# Side chain by side chain: a minibinder for a PilZ domain-containing protein

The target, from a bacterial PilZ domain-containing protein: MTKPLIYADFNNADPRGCLRLNCIGTIQDLARLGVRLQEGLKVSLHDEEMEAEGEVHYSGEERIWVAKIDWESIR

The starting design, an 84-residue minibinder: PSREEQKAEAVDEIEEVGKAGDVPPSDSELAQDAARVYREAPGGAVFMLARLQRRFRRARREGKASPSVERLLELVERVLELLR

In silico complex, binder last:
């Protein structure tokens, strides 16, 4: 399946380096693509300068969805 | 020195070199912010360091990298490599 490419705020990382998927750009992209976040979903993420590959997980601690980023994929 | 000590030393130097007058103000601010964030939670600083790397590599390609920017690029790349 095609990996969705969605916006994320790369400055909005938690202490573990996961990106919080709660910014308006992310929500707009998910709605446009018809994608629902779910545990283990593979995504491509971008902001204005960078792209990275990630995997979606639910943070019970913060009660939000996050993406665990493959640091070697940052380009 | 240990892997952790090498990273900490490089991060300290990133902060200090980032204050140099030949570093663009926005990059200086980001370098100092990255160092502070790194000390609290290294994972949070990765994307800030990656952003600096991209900006400094571009500056070098365009012939606009000052000596301090060249030094910062070396340090940033060292920290990113040690984090892998």
């Amino acid at each position: 399946m095609t990996k969705p490419l969605i916006y994320a705020d790369f400055n909005n990382a938690d202490p573990r380096g996961c990106l919080r998927l709660n910014c308006i750009g992310t929500i707009q992209d998910l709605a446009r693509l018809g994608v629902r976040l779910q545990e283990g979903l593979k995504v491509s993420l971008h902001d204005e300068e960078m792209e990275a590959e990630g995997e979606v997980h639910y943070s019970g601690e913060e009660r939000i969805w996050v993406a665990k980023i493959d640091w070697e994929s940052i380009r | 020195p240990s892997r952790e000590e090498q990273k900490a030393e490089a991060v300290d130097e990133i902060e200090e070199v980032g204050k140099a007058g030949d570093v663009p103000p926005s990059d200086s601010e980001l370098a100092q912010d990255a160092a502070r964030v790194y000390r609290e939670a290294p994972g949070g600083a990765v994307f800030m360091l990656a952003r600096l790397q991209r900006r400094f590599r571009r500056a070098r390609r365009e012939g606009k990298a000052s000596p301090s920017v060249e030094r910062l690029l070396e340090l940033v790349e060292r920290v990113l490599e040690l984090l892998r």

The site is built mostly from the target's loops. Its nonpolar surface includes Phe10, Ala13, Pro15, Leu19, Met50 and Ile74, along with Ile69 on a strand and Trp71 on a helix. The target also presents polar Asn11, acidic Asp47, Glu49 and Glu72, and basic Arg16 and Arg75. The binder meets it mainly with helix 3, joined by the end of helix 4.

All structures here, and all gains or losses in binding, are computed rather than measured. Each mutant is made from, and compared with, the best design so far, called the template. Target residues are identified as such, and all others belong to the binder.

## The middle and far end of helix 3

The mutant containing p.Arg55Glu is predicted to bind the target more loosely. In the template, Arg55 on helix 3 forms a salt bridge with target Glu49. Glutamate would put like charges together, a plausible reason for the loss, although the mutant cannot be placed on the target with any certainty. Arg55 stays.

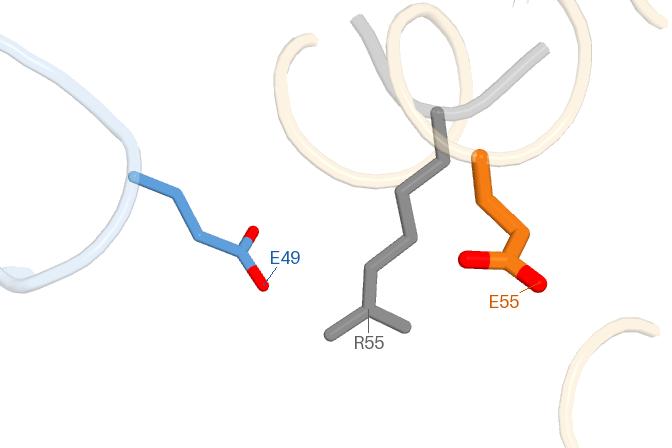
The p.Arg55Glu mutation beside target Glu49, with the old side chain in gray, the new one in orange and the target in blue. These views use one predicted model apiece and draw its polar contacts as dashes; a bond that most other predictions lack is treated as absent in the text.

After p.Met48Tyr, the predicted affinity is higher. Met48 only grazes target Asn11, whereas tyrosine rests against it, probably because a broad ring offers the amide more surface than a thin, flexible chain does. Elsewhere, Arg84 gains a salt bridge with target Glu72. This mutant becomes the template.

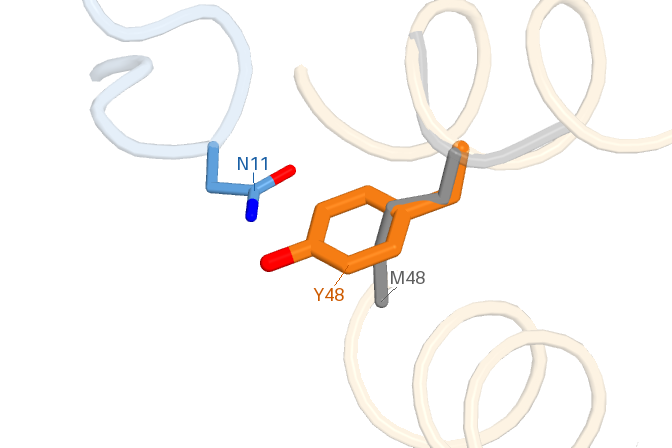
The p.Met48Tyr mutation beside target Asn11.

According to the prediction, p.Phe47Thr/p.Arg51Tyr makes the binder far worse at holding the target. Phe47 normally sits among target Phe10, Ala13, Gly17, Leu19, Ile69 and Ile74, while Arg51 pairs with target Asp47 and Glu49 and lies against target Met50. The mutant has no reliable binding geometry and is dropped. It gives up both a large nonpolar side chain at 47 and a charge at 51, and either could be responsible.

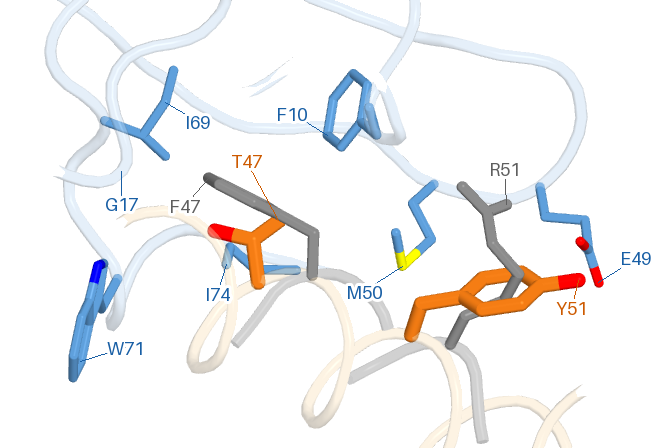
The p.Phe47Thr/p.Arg51Tyr mutant laid onto the template's pose, with target residues including Phe10, Glu49, Met50 and Ile69.

For p.Phe47Trp, the computation gives much weaker binding. Tryptophan is aromatic like phenylalanine, yet no convincing complex emerges. The nonpolar pocket around target Phe10, Leu19 and Ile69 may suit a single ring and lack room for a fused pair. The template keeps Phe47.

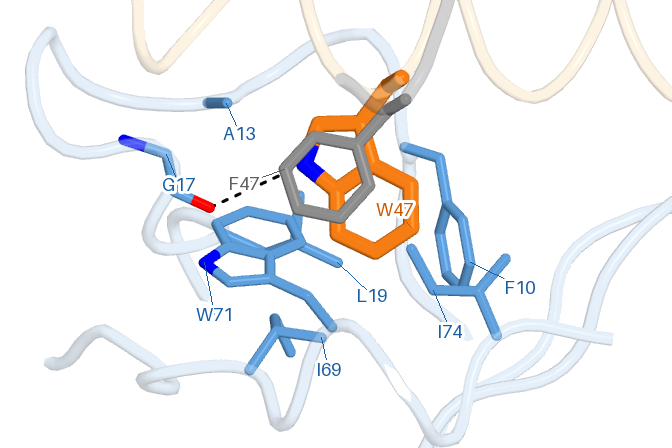
The p.Phe47Trp mutation among target Phe10, Ala13, Gly17, Leu19, Ile69, Trp71 and Ile74.

## Around target Trp71 and the nonpolar pocket

The sequence containing p.Gly43Leu/p.Leu83Met is expected to bind more tightly. Gly43, early in helix 3, makes a backbone-to-backbone hydrogen bond with target Pro15, and leucine trades this for packing against target Arg16 and Trp71. On helix 4, residue 83 touches target Trp71 both before and after. The added nonpolar surface at 43 is an appealing explanation, but neither mutation is tested alone. Both enter the template.

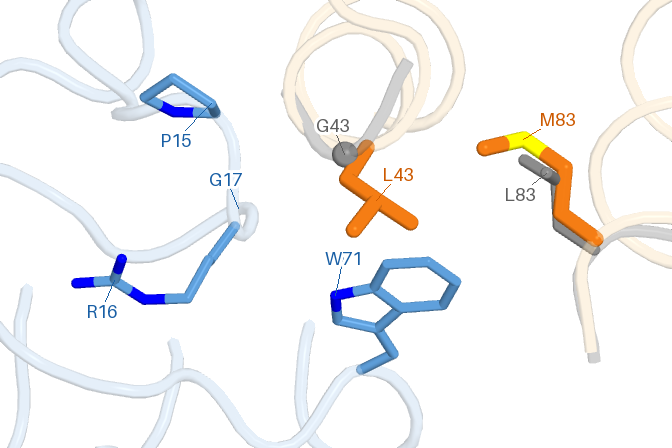
The p.Gly43Leu/p.Leu83Met mutations with target Pro15, Arg16, Gly17 and Trp71.

After p.Phe47Pro, the modelled affinity is much lower. Proline still reaches target Phe10 and touches target Trp71, but loses the ring's contacts with target Ala13, Leu19, Ile69 and Ile74. It probably leaves the pocket underfilled and, lacking a backbone NH, may also strain the helix. Ala41 now touches target Pro15, which does not rescue the mutant.

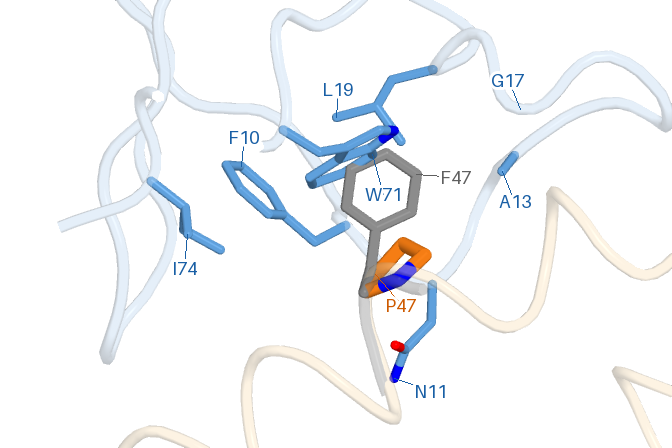
The p.Phe47Pro mutation with target residues including Phe10, Leu19, Trp71 and Ile74.

The prediction for p.Phe47Val/p.Arg51Met is a far poorer hold on the target. No dependable complex is available to show the new contacts. Both replacements are hydrophobic, but valine has less reach than the ring that fills the pocket, and methionine cannot reproduce the salt bridges to target Asp47 and Glu49. Neither is kept.

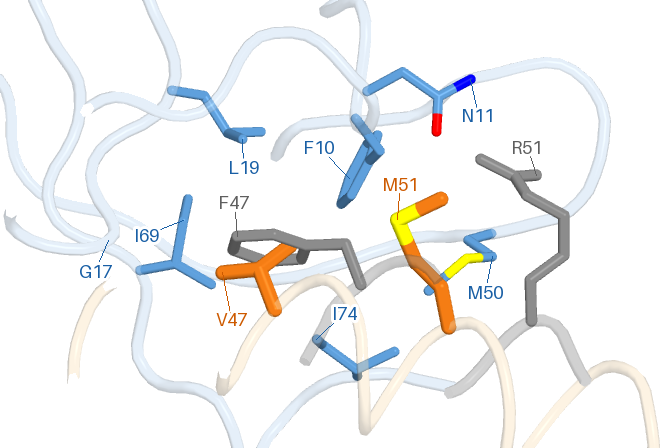
The p.Phe47Val/p.Arg51Met mutations with target residues including Phe10, Leu19, Met50 and Ile69.

## The target's loops and the pocket's surroundings

Computed binding is weaker for p.Gly44Gln/p.Arg84Lys. Gly44 on helix 3 only brushes target Ala13 and Gly17. Glutamine hydrogen-bonds to the backbone of target Ala13 and lies against target Ala13, Asp14 and Pro15, while lysine at the binder's tail preserves the salt bridge to target Glu72. These contacts do not explain the loss or show which mutation causes it. The template is unchanged.

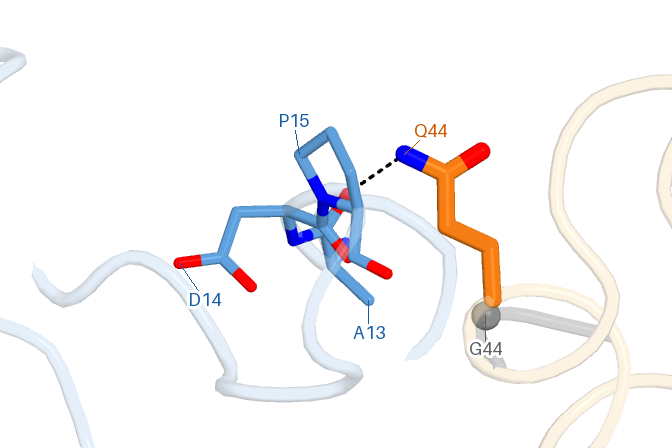
The p.Gly44Gln mutation beside target Ala13, Asp14 and Pro15.

The mutant carrying p.Arg51Asp/p.Arg55Asn is predicted to bind far more loosely. Both arginines pair with target Glu49, and Arg51 also pairs with target Asp47. An acid and a neutral amide would leave these charges unpartnered and could add repulsion, though the model settles on no trustworthy arrangement. Both arginines remain.

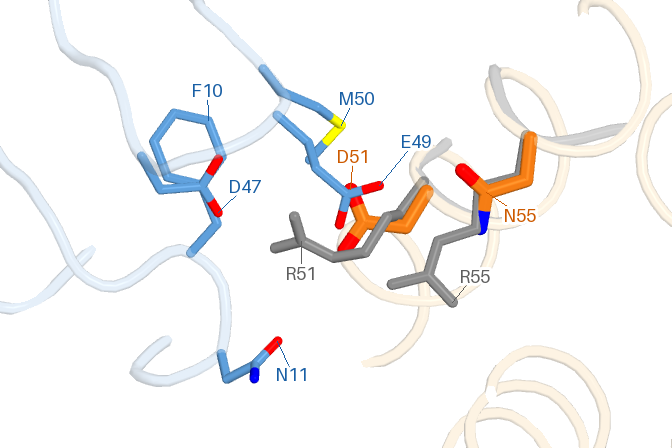
The p.Arg51Asp/p.Arg55Asn mutant laid onto the template's pose, with target Phe10, Asn11, Asp47, Glu49 and Met50.

After p.Val46Trp, the expected affinity is much lower. Either side chain at this helix 3 position contacts target Trp71, but in the mutant Met83 loses its contact with that ring and Phe47 gains one. The reshuffling suggests that a bulky indole crowds a spot where valine fits comfortably. Val46 is retained.

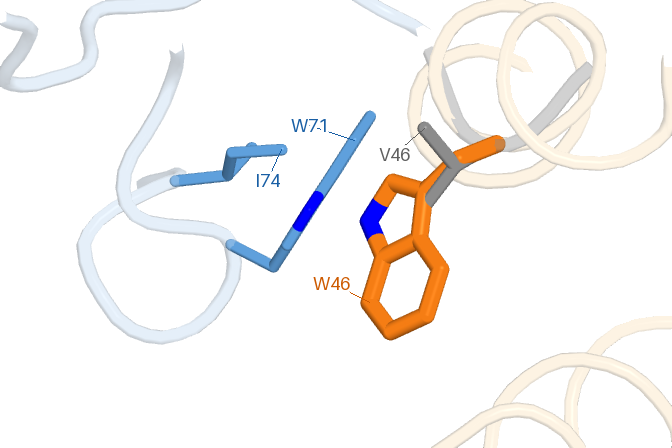
The p.Val46Trp mutation beside target Trp71 and Ile74.

By the prediction, p.Arg51Phe leaves the binder much less able to hold the target. Phenylalanine could in principle lie against target Met50 as arginine does, but it offers no charge to target Asp47 and Glu49, and the mutant's placement is uncertain. This single mutation shows that Arg51 matters in its own right, probably through its salt bridges, and the arginine stays.

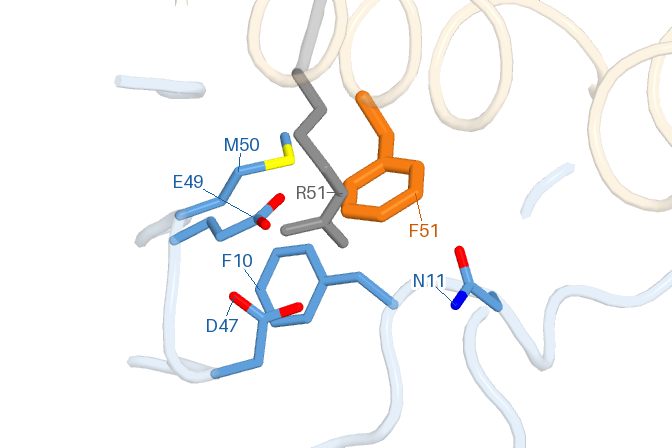
The p.Arg51Phe mutation with target Phe10, Asn11, Asp47, Glu49 and Met50.

For p.Tyr48Ser, the computed result is much weaker binding. Serine hardly reaches target Asn11, where tyrosine makes firm contact. Both carry a hydroxyl, so the ring's size and reach seem to be what counts. Ala41 picks up a contact with target Pro15, but the mutant is set aside.

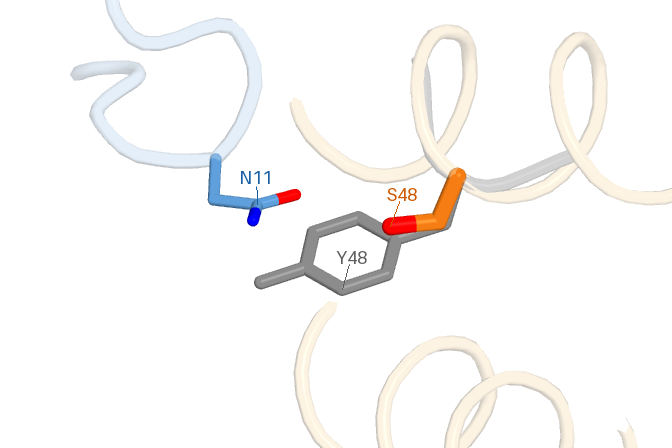
The p.Tyr48Ser mutation beside target Asn11.

The sequence containing p.Gly44Thr is modelled as binding far more loosely. Where glycine just skims the target's loop, threonine presses on target Ala13 and hydrogen-bonds to the backbone of target Asp14. The contacts alone do not account for the loss. Perhaps the helix needs to approach this loop closely, with no side chain in between, which would also fit the mutant containing Gln44. Glycine stays.

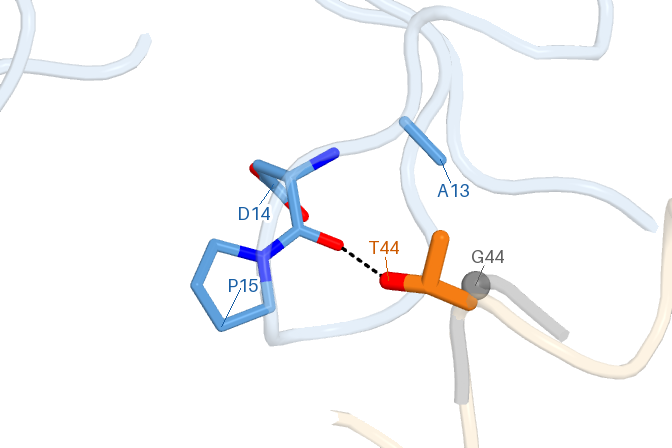
The p.Gly44Thr mutation beside target Ala13, Asp14 and Pro15.

After p.Leu43Asp/p.Val46Met, the predicted affinity drops sharply. Aspartate keeps leucine's contact with target Trp71 but loses the one with target Arg16, forming no salt bridge despite their opposite charges. Methionine keeps valine's contact with target Trp71 and extends to target Ile74. A carboxylate against an aromatic surface may be costly, as may extra bulk at 46, and the pair cannot separate these effects. Neither is adopted.

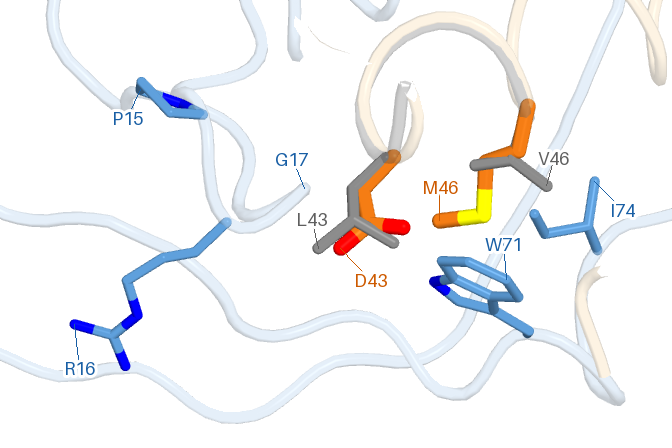
The p.Leu43Asp/p.Val46Met mutations with target Pro15, Arg16, Gly17, Trp71 and Ile74.

## Along helix 3 and away from the site

According to the prediction, p.Arg54Ile makes the binder better at holding the target. Arg54 hydrogen-bonds to the backbone of target Glu49 and Arg75 and leans on target Met50 and Arg75. Isoleucine gives up the hydrogen bonds and keeps the packing. A compact hydrophobic side chain may do that job more cheaply than a long, charged one that must shed water and lose mobility. Ile54 joins the template.

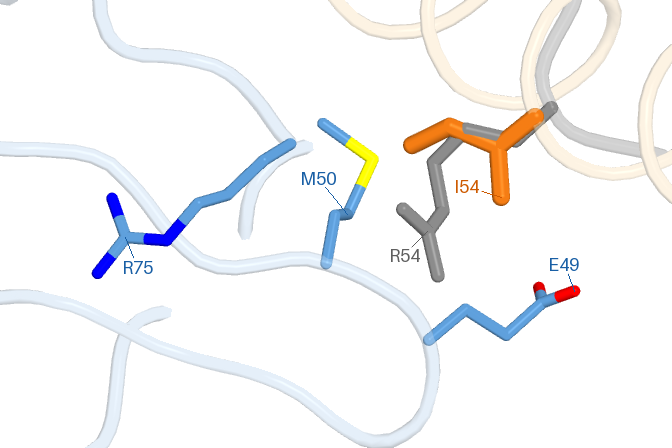
The p.Arg54Ile mutation with target Glu49, Met50 and Arg75.

The computation gives much weaker binding for p.Phe47Ile/p.Tyr48Ser. Isoleucine retains target Phe10 and Ile69 but loses target Ala13, Leu19 and Ile74, and serine has no lasting contact with the target. Ala41 gains packing and Gly44 a backbone hydrogen bond with target Pro15, while Arg51 hydrogen-bonds to target Asn11, yet these do not compensate. Ser48 was already very costly alone, so isoleucine's share is unclear. The pair is discarded.

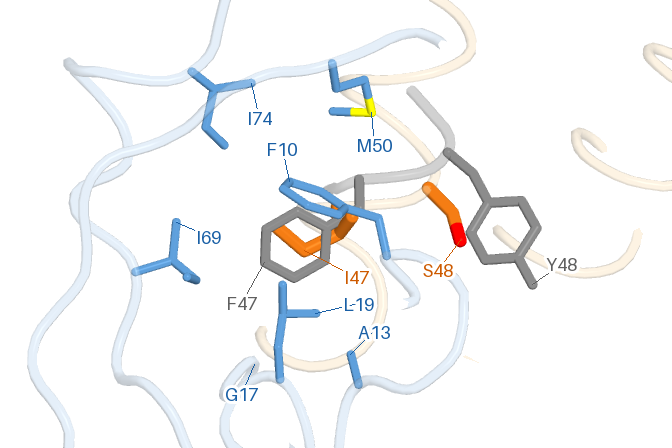
The p.Phe47Ile/p.Tyr48Ser mutations with target residues including Phe10, Ala13, Leu19, Ile69 and Ile74.

The mutant containing p.Lys7Ile is predicted to bind about as tightly as the template. Position 7 lies on helix 1, and neither side chain makes a consistent contact with the target, which probably explains why removing the charge matters so little. The template keeps Lys7.

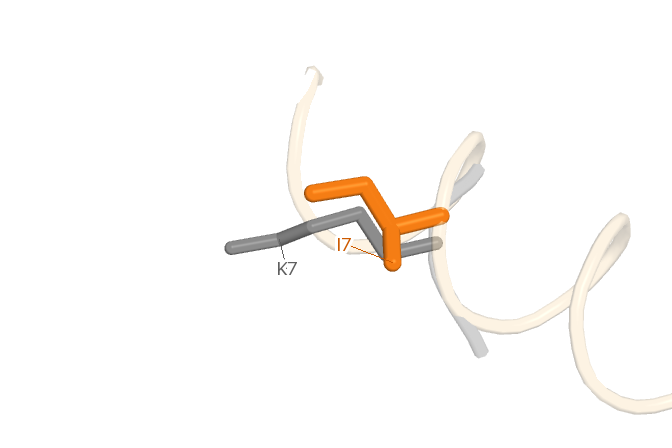
The p.Lys7Ile mutation, with no target residue close enough to draw.

After p.Phe47Ala/p.Tyr48Lys, the computed affinity is far lower. Of the pocket residues, alanine reaches only target Phe10, and lysine scarcely meets target Asn11. Leu43 also loses target Trp71, although Ala41 gains packing with target Pro15 and Arg84 with target Glu72. Removing both rings likely strips away too much fitted surface, with each mutation's share unresolved. The template stands.

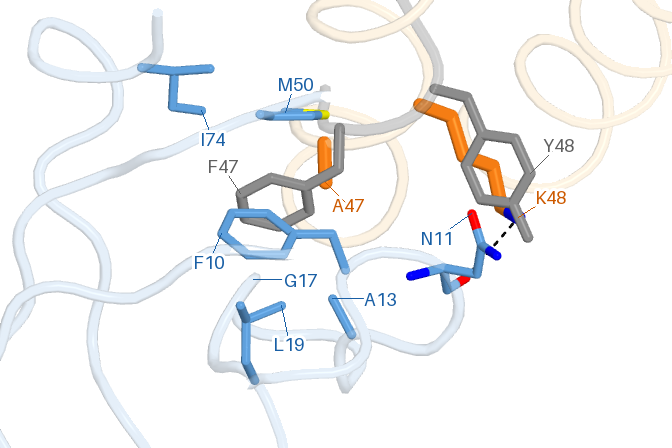
The p.Phe47Ala/p.Tyr48Lys mutations with target residues including Phe10, Asn11, Ala13, Leu19 and Ile74.

## What this target wants from a binder

The best design overall carries p.Gly43Leu/p.Met48Tyr/p.Arg54Ile/p.Leu83Met. It is predicted to bind far better than the starting design, and its interface is modelled with confidence.

Its sequence: PSREEQKAEAVDEIEEVGKAGDVPPSDSELAQDAARVYREAPLGAVFYLARLQIRFRRARREGKASPSVERLLELVERVLELMR

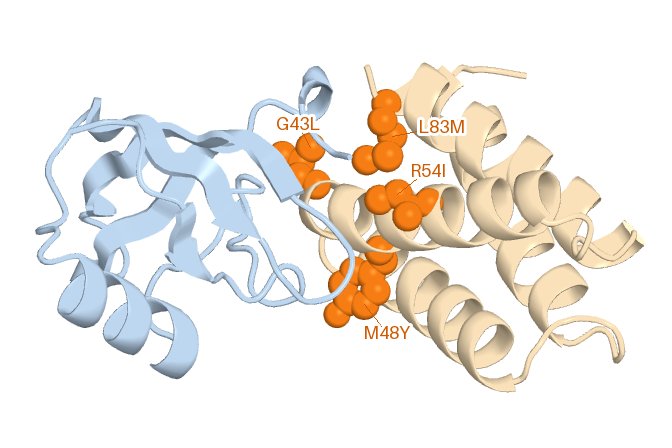
The whole final complex, with the target in pale blue, the binder in pale orange and the side chains that differ from the start as orange spheres.

The predictions favor an interface carried by helix 3, with phenylalanine at 47 filling the pocket formed by target Phe10, Ala13, Leu19, Ile69 and Ile74. Next to it they favor tyrosine at 48 against target Asn11. Positive charge belongs opposite the acids, with Arg51 pairing with target Asp47 and Glu49, and Arg55 with target Glu49. At 54, hydrophobic isoleucine is preferred to arginine against target Met50 and Arg75.

Around target Trp71, the favored arrangement is a nonpolar group of Leu43, compact Val46 and Met83, although the choices at 43 and 83 were introduced together. Ala50 against target Ile74 and Arg84 paired with target Glu72 complete the modelled interface, and neither was tested alone.

The predictions argue against swapping Phe47 for something larger or smaller, shrinking Tyr48, removing the charge at 51 or reversing it at 55, and adding bulk at 44 or 46. Extra contacts are not enough to recommend a mutation: a hydrogen bond gained at 44 comes with weaker predicted binding, while hydrogen bonds lost at 54 come with tighter predicted binding.